# Side-chain swaps in a minibinder for dynein light chain roadblock

The only phenylalanine in the target, dynein light chain roadblock, sits in a loop at the binding site. The site also takes in hydrophobic strands, the target's first helix and several charged side chains, and the binder is a 63-residue protein with two helices. Every structure and outcome described here is computed, and none has been measured.

Target sequence: MAEVEETLKRIQAHRGVVATIVVNAEGIPIRTTLDNSTTVQYAGLLHQLTMKARSTVRDIDPQNDLTFLRIRSKKHEIMVAPDKEYLLIVIQNPCE

Starting binder sequence: GPSPEDLEDEEERRALLRISKRQIRIYKRQLREAQRAGDKYEARFTRVQAGIFEILYNEIAAQ

Structure prediction before any mutation:
Amino acid sequence: MAEVEETLKRIQAHRGVVATIVVNAEGIPIRTTLDNSTTVQYAGLLHQLTMKARSTVRDIDPQNDLTFLRIRSKKHEIMVAPDKEYLLIVIQNPCE
Amino acid sequence: GPSPEDLEDEEERRALLRISKRQIRIYKRQLREAQRAGDKYEARFTRVQAGIFEILYNEIAAQ
């Protein structure tokens, strides 16, 4: 059944989204909501970190695979979700 | 036929749809777990995350 009130709350809460970046397998950003220099910096750093996280997960259990990485800091929460050769990066303000 | 660039755009779109659906499912499960644990901060944060991916899924699917 329709959840109009809940949908409106979800849309309202998404005002806190700071950035969305899509990165390919080579670490090149192909979609972004940020300026170019910030995009390149974030994509490069998060691509490297995600590659290390994937290898760590597989080194611990070779039959496992990383589904996503979540980094919570004082100012932001960064989510990185890989799928095959792509990374989706979403950065948002923390909730209270 | 579609060009190599068109094929890459379609592959990207499909990857983003798969990611969005996966994250929605994961975050909704985590929301239920946080609610059972009484973790109000995690429940609120996870609800926001699920909603973000629901909007992203809908925007990508409409393309």

Each mutant is made from, and compared with, the best design so far, called the incumbent. Its swaps carry forward only if it becomes the new incumbent.

1. Leu56, on the binder's second helix, makes no steady contact with the target. Would Leu56Glu hurt the binder's grip? Prediction: Yes, it would weaken binding greatly. The mutant has no reliable bound arrangement, and the contacts do not explain why. The new charge may land in nonpolar surroundings, or it may disturb the packing of the binder's own helices.

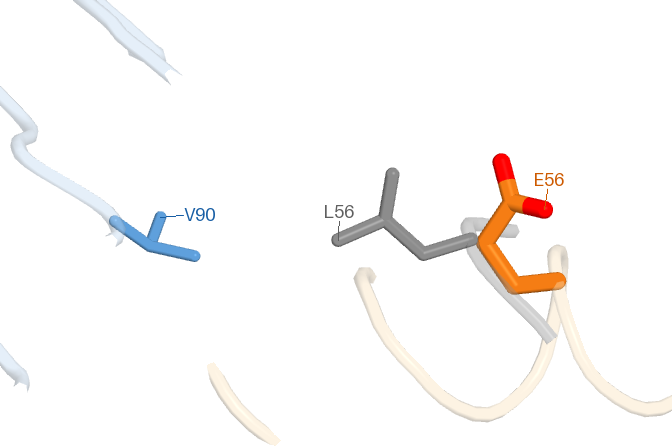
Leu56Glu is laid onto the incumbent's pose near target Val90, with the old side chain in gray, the new one in orange and the target in blue. Dashes in these pictures mark polar contacts in a single prediction; the description keeps to bonds found in a majority of the models.

2. Ile19Arg, Phe45Lys and Ile55Asn come together. On the first helix, Ile19 rests against target Ala81, Pro82, Asp83 and Leu88. On the second, Phe45 covers target Arg70, Glu77, Gln92 and Cys95, and Ile55 meets target Ile11. True or false: these swaps change binding very little. Prediction: False; binding deteriorates sharply. No convincing complex emerges. Turning three hydrophobic contacts polar probably costs too much packing, though no single swap can be blamed.

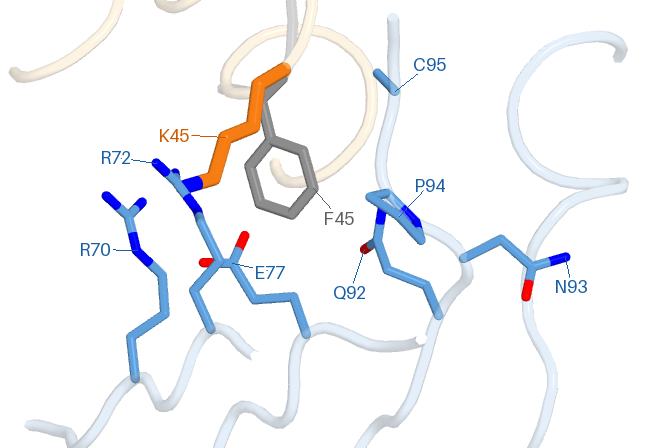
Phe45Lys is laid onto the incumbent's pose beside target Arg70, Arg72, Glu77 and Cys95.

3. Binder Glu12, on the first helix, lies against target Val22, Ile30, Arg31 and Tyr86 and forms a salt bridge with the arginine. Is Glu12Trp tolerated without loss of affinity? Prediction: No, affinity is lost. The mutant cannot be placed on the target with confidence. The patch is largely hydrophobic, but a rigid indole may be too big for it.

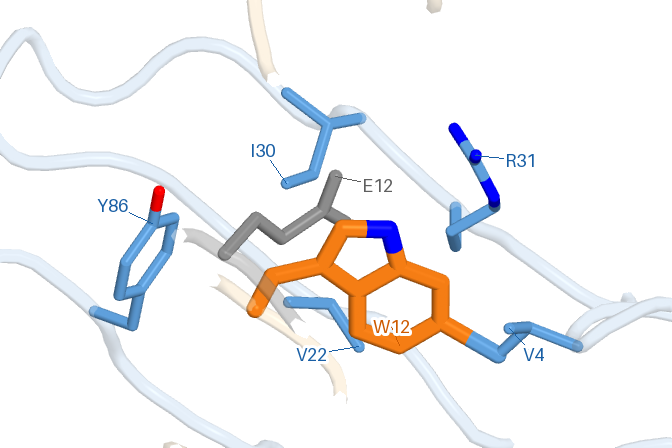
Glu12Trp is shown with target Val4, Val22, Ile30, Arg31 and Tyr86.

4. Binder Phe53, on the second helix, sits on target Met79 and Leu88, both in strands. Is the Phe53Tyr mutant a stronger or weaker binder than the incumbent? Prediction: Much weaker. Its position on the target becomes uncertain. Tyrosine adds only a hydroxyl, which would probably have to shed water and squeeze into a nonpolar contact without a good hydrogen-bond partner.

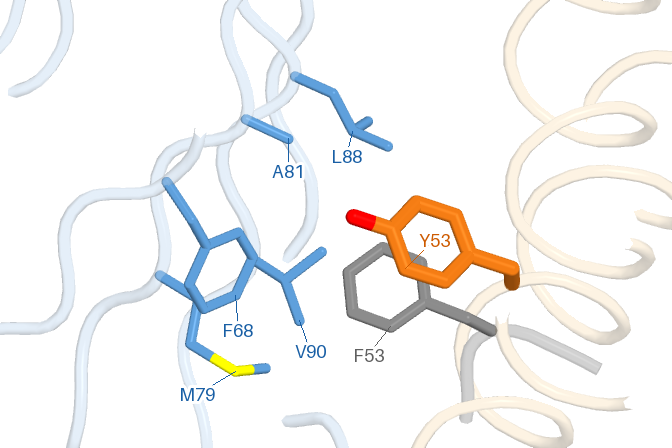
Phe53Tyr is shown with target Phe68, Met79, Ala81, Leu88 and Val90.

5. Glu11Arg, Phe45Arg and Ile55Ala are combined. Glu11, on the first helix, only grazes target Tyr86. Phe45 lies across target Arg70, Glu77, Gln92 and Cys95, and Ile55 touches target Ile11. Would this mutant hurt the binder's grip? Prediction: No, it would improve it, and the mutant becomes the incumbent. Arg11 reaches target Glu85, and Ala55 meets target Arg15. Arg45 forms a salt bridge with target Glu77, despite the like charges of target Arg70 and Arg72 close by. Binder Tyr27 and Gln49 also gain contact with target Met79. Better pairing with the target's acidic residues may help, but the three swaps cannot be credited separately.

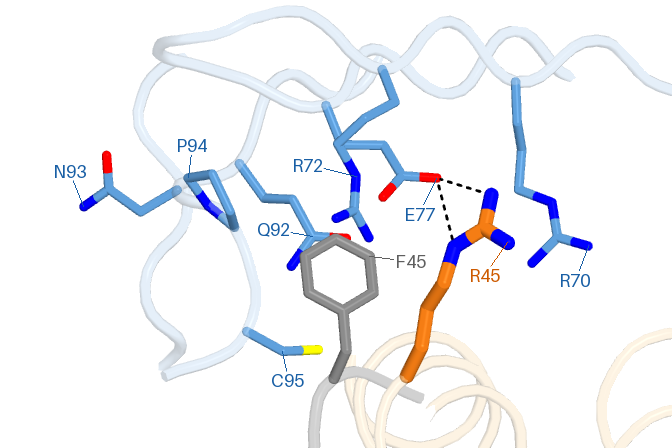
Phe45Arg is shown with target Arg70, Arg72, Glu77, Gln92 and Cys95.

6. Binder Glu12 now touches target Val4, Ile30, Arg31 and Tyr86 and keeps its salt bridge. True or false: compared with the incumbent, Glu12Thr changes binding very little. Prediction: True. Thr12 reaches only target Ile30, and binder Leu16 loses target Val4 and Val22. The salt bridge seems to offer little net benefit, perhaps because holding a carboxylate against a hydrophobic patch has its own cost.

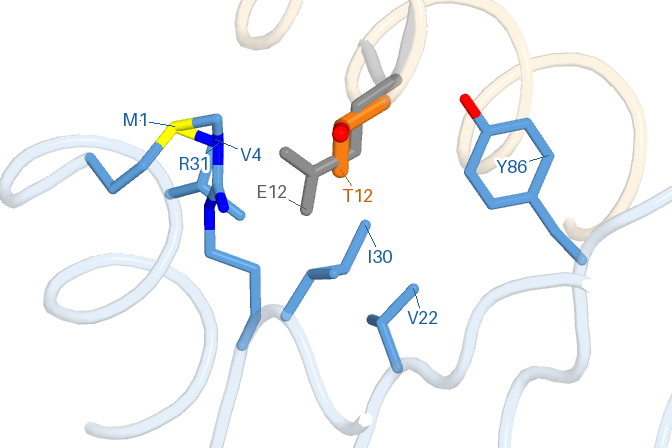
Glu12Thr appears beside target Val4, Val22, Ile30, Arg31 and Tyr86.

7. Binder Gly51, on the second helix, just brushes target Arg15. Is Gly51Tyr tolerated without loss of affinity? Prediction: No, affinity falls. The ring settles against that arginine, but binder Tyr27 loses its contacts with target Arg70 and Met79. The added bulk may shift the binder, so that a local gain costs packing elsewhere.

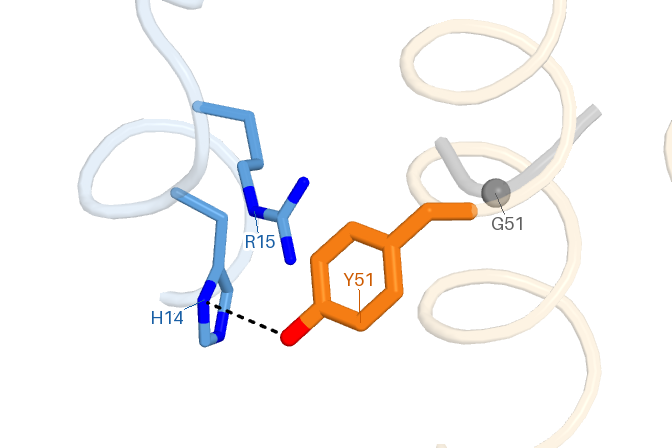
Gly51Tyr is shown with target His14 and Arg15.

8. Glu12Ile replaces the binder glutamate that lies among target Val4, Ile30, Arg31 and Tyr86. Is this mutant a stronger or weaker binder than the incumbent? Prediction: Stronger, and it takes over as incumbent. Ile12 gives up the salt bridge but keeps all four neighbors and adds target Val22. The patch appears to suit a medium-sized hydrophobic side chain, since threonine covers little of it and tryptophan probably overfills it.

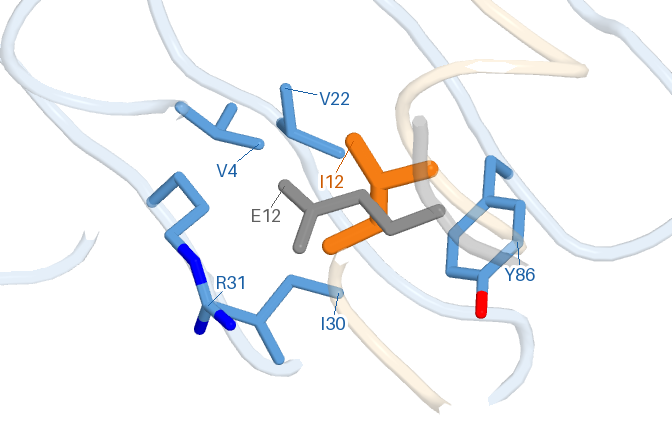
Glu12Ile is shown with target Val4, Val22, Ile30, Arg31 and Tyr86.

9. Binder Ile52, on the second helix, contacts target His14, Val17 and Gln92. Would Ile52Thr loosen the binder's hold? Prediction: No, it would tighten it, and this mutant becomes the incumbent. Thr52 hydrogen-bonds to target His14 and Gln92 while still leaning on the histidine. Farther off, binder Glu5 gains a salt bridge with target Arg31. The hydroxyl probably satisfies two polar side chains that isoleucine could only cover.

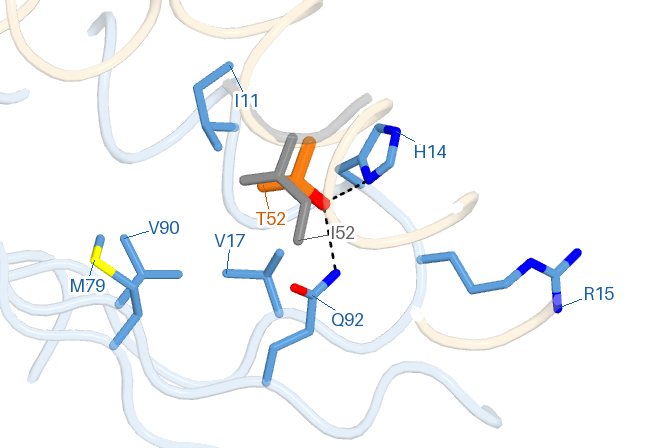
Ile52Thr is shown with target residues including His14, Val17 and Gln92.

10. Binder Gln30, on the first helix, hydrogen-bonds to target Arg70. True or false: Gln30Leu makes little difference to binding. Prediction: True. Leucine scarcely reaches the arginine, which instead forms a salt bridge with binder Glu42. The original bond may be dispensable because another polar partner is available.

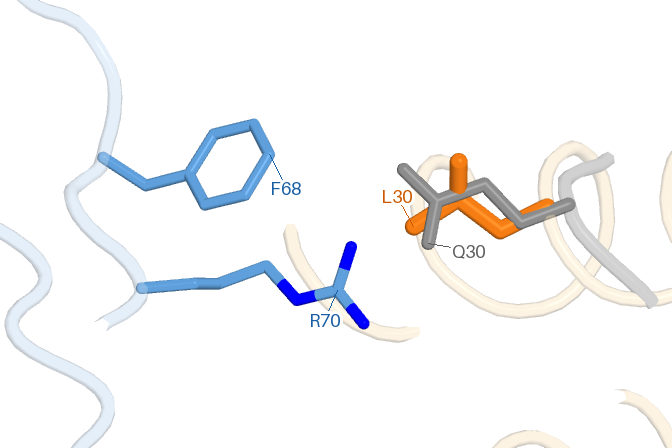
Gln30Leu appears beside target Phe68 and Arg70.

11. Ala15Lys, Ile19Tyr and Arg44Phe come together. On the first helix, Ala15 touches target Asp83, and Ile19 fits against target Ala81, Asp83 and Leu88. Arg44, on the second, sits near the like charge of target Arg15. Are these swaps tolerated without loss of affinity? Prediction: No, a great deal of affinity is lost. No dependable binding mode remains. Enlarging two side chains one helical turn apart could crowd the interface, although their effects cannot be separated from that of Arg44Phe.

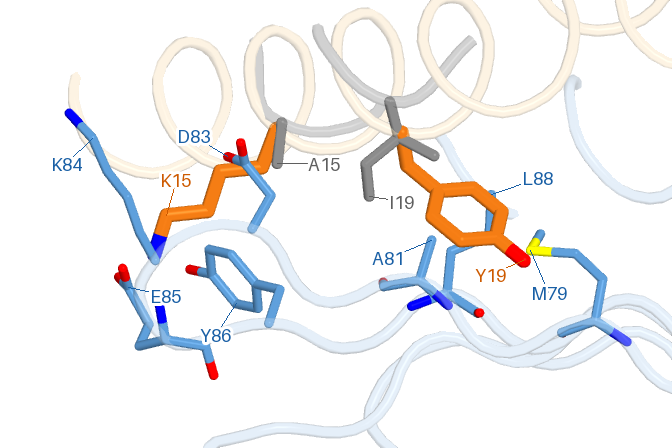
Ile19Tyr and Ala15Lys are laid onto the incumbent's pose near target Ala81, Asp83, Tyr86 and Leu88.

12. Ile12Trp, Arg44Ile and Gly51Thr are combined. Ile12 contacts target Val4, Val22, Ile30, Arg31 and Tyr86, Arg44 lies near target Arg15, and Gly51 skims target His14. Is this mutant a stronger or weaker binder than the incumbent? Prediction: Far weaker. Its placement is too uncertain for contacts to be read. Tryptophan at position 12 is a plausible cause, given mutant 3, but the other two swaps may contribute.

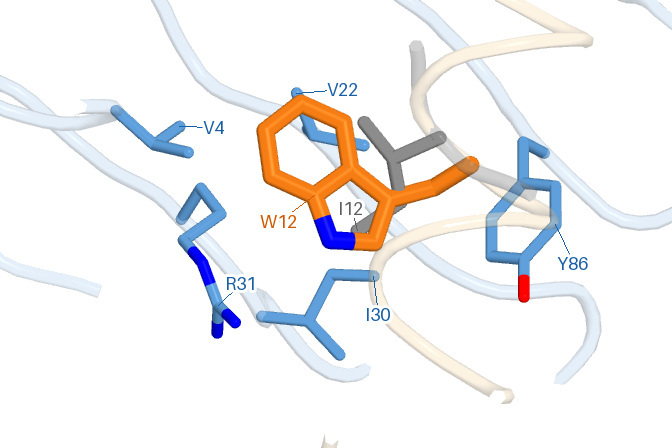
Ile12Trp is shown with target Val4, Val22, Ile30, Arg31 and Tyr86.

13. Binder Val48, on the second helix, rests against two target loop residues, Arg15 and Pro94. Would Val48Phe hurt the binder's grip? Prediction: Yes, it would weaken binding. Phe48 touches target Arg15, Gln92 and Cys95 and makes a backbone hydrogen bond with the arginine. However, it leaves the proline, binder Gln23 loses target Met79, and binder Tyr41 loses target Cys95. The ring seems to find room only by unsettling other contacts.

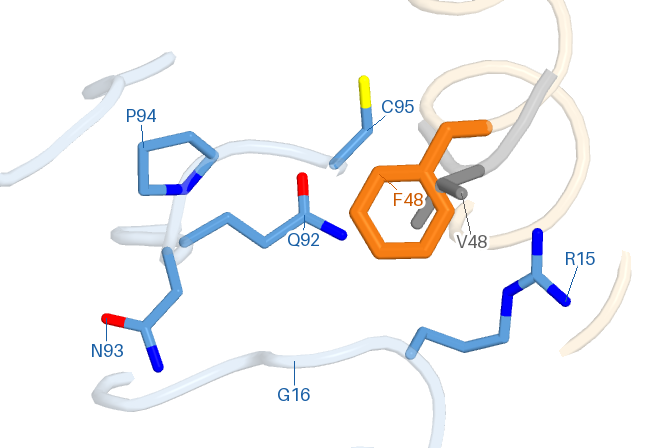
Val48Phe is shown with target Arg15, Gln92, Pro94 and Cys95.

14. Leu16Phe, Arg22Leu and Gln23Ala all fall on the binder's first helix. Leu16 touches target Leu88, Arg22 hydrogen-bonds to the backbone of target Thr67 and Pro82, and Gln23 lies against target Phe68 and Met79. True or false: together these swaps change binding very little. Prediction: True. Phe16 spreads over target Leu8, Thr20, Val22 and Leu88, while Leu22 and Ala23 both meet target Phe68. New hydrophobic packing may offset the lost hydrogen bonds, so the swaps need not each be neutral.

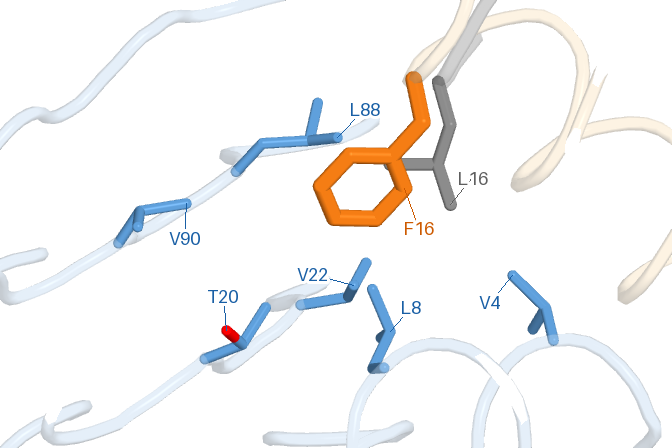
Leu16Phe is shown with target Leu8, Thr20, Val22 and Leu88.

15. Binder Ile19 sits against target Ala81, Asp83 and Leu88. Is Ile19Trp tolerated without loss of affinity? Prediction: No, affinity drops steeply. Trp19 reaches target Met79, Ala81, Leu88, Ile89 and Val90, but binder Arg18 no longer lies against target Asp83, and binder Arg22 loses its bonds to the target backbone. Mutant 14 gives up those contacts without a net predicted cost, so they are unlikely to be the whole explanation. The indole probably strains a space sized for isoleucine.

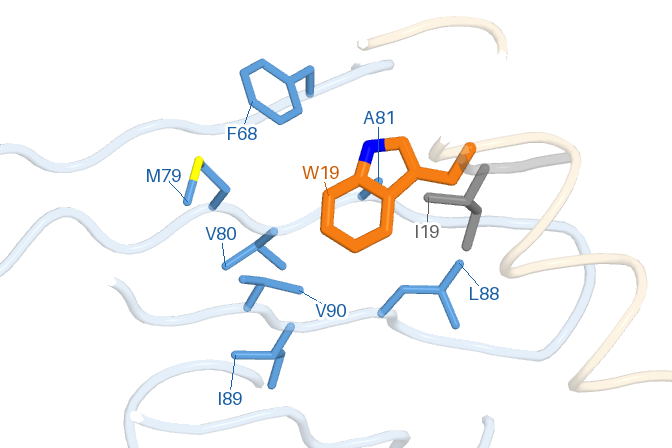
Ile19Trp appears among target Met79, Ala81, Leu88, Ile89 and Val90.

16. Binder Ile60, near the end of the second helix, leans on target Thr7. Is the Ile60Ala mutant a stronger or weaker binder than the incumbent? Prediction: Neither, it is about on par. Alanine hardly reaches the threonine, while binder Asp9 and Gln63 gain contacts with target Val4 and Glu3, respectively. The isoleucine's packing seems minor or easily replaced.

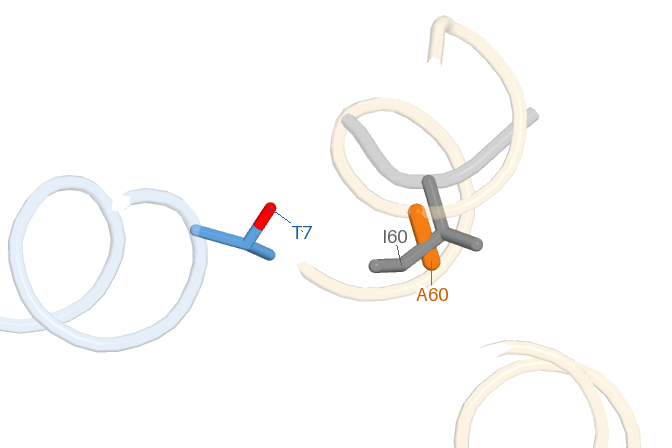
Ile60Ala is shown with target Thr7.

17. Val48Ile adds one carbon to the binder valine that touches target Arg15 and Pro94. Would it hurt the binder's grip? Prediction: No, binding should hold steady. Isoleucine keeps both partners, and no other contact changes. There appears to be room for a slightly larger branched side chain, though not for the ring of mutant 13.

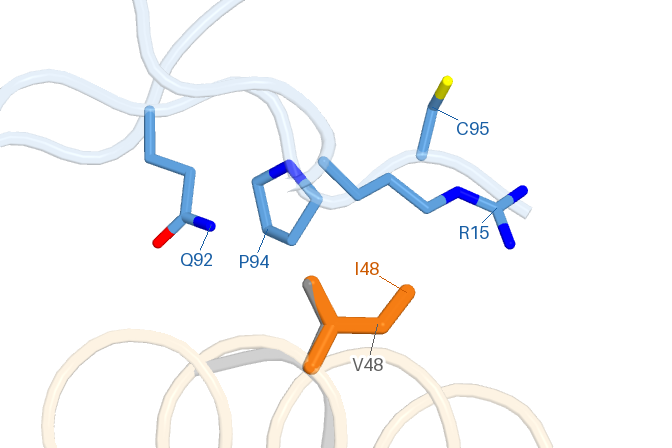
Val48Ile is shown with target Arg15, Gln92, Pro94 and Cys95.

18. Binder Arg45 forms a salt bridge with target Glu77, touches target Pro94 and Cys95, and lies near the positive charge of target Arg72. True or false: Arg45Tyr changes binding very little. Prediction: True. Tyrosine lies against all four residues. Losing an attraction and a repulsion together may roughly balance, which also cautions against crediting the salt bridge alone for mutant 5.

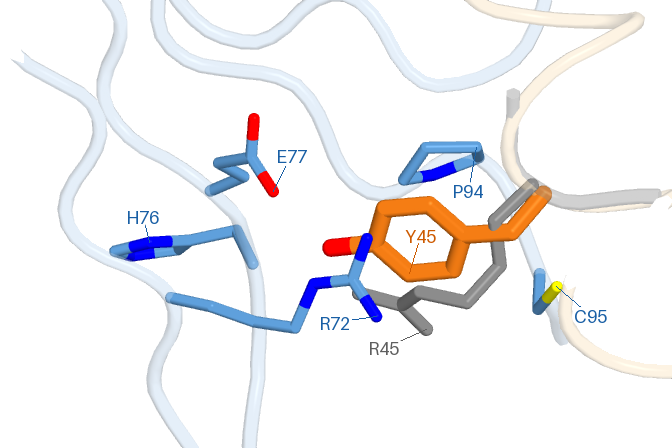
Arg45Tyr appears beside target Arg72, Glu77, Pro94 and Cys95.

19. Gln63, the binder's terminal residue, lies beyond the second helix and hydrogen-bonds to target Thr7. Is Gln63Met tolerated without loss of affinity? Prediction: Yes, with affinity about unchanged. Methionine trades the hydrogen bond for packing against target Glu3, Val4 and Thr7. Chain ends are often mobile, so neither interaction may count for much.

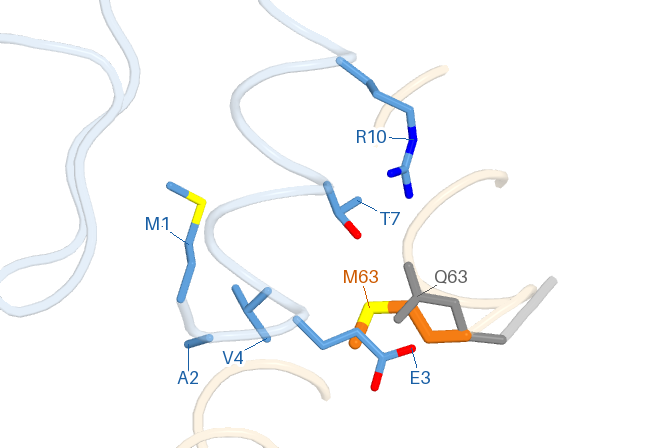
Gln63Met is shown with target residues including Glu3, Val4 and Thr7.

The best design overall is mutant 9, which carries Glu11Arg, Glu12Ile, Phe45Arg, Ile52Thr and Ile55Ala. It is predicted to bind far better than the starting design, and its interface is modelled with confidence.

Final binder sequence: GPSPEDLEDERIRRALLRISKRQIRIYKRQLREAQRAGDKYEARRTRVQAGTFEALYNEIAAQ

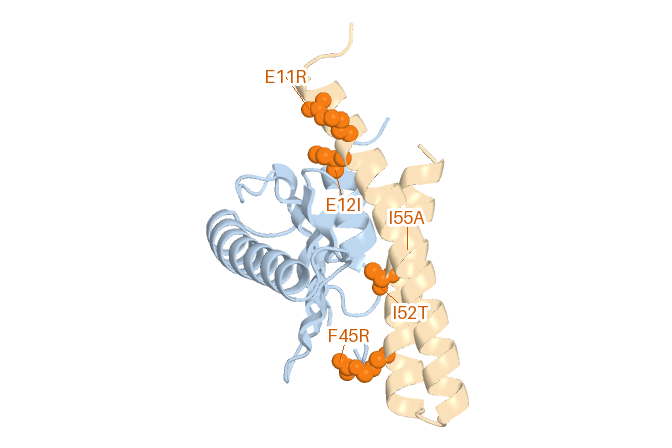
The whole final complex shows the target in pale blue and the binder in pale orange, with side chains that differ from the start as orange spheres.

Against this target, the predictions favor a closely fitted hydrophobic center. Binder position 12 suits isoleucine, against target Val22, Ile30 and Tyr86. Position 19 also suits isoleucine, over target Ala81 and Leu88, and position 53 suits phenylalanine, over target Met79 and Val90. Leucine is worth keeping at position 56, which meets target Ile11 in the final complex.

Around that center, they favor threonine at binder position 52, where it can hydrogen-bond to target His14 and Gln92, and valine or isoleucine at position 48. Arginines at positions 11 and 45, facing target Glu85 and Glu77, are favored as a set with alanine at 55, although tyrosine serves about as well at 45. Binder positions 30, 60 and 63 each accept the one substitute tried.

The predictions disfavor tryptophan at binder positions 12 and 19, aromatic bulk at 48 and 51, an added hydroxyl at 53 and a negative charge at 56. A larger side chain can touch more of the target and still lower predicted affinity, so each new contact has to be weighed against what it displaces.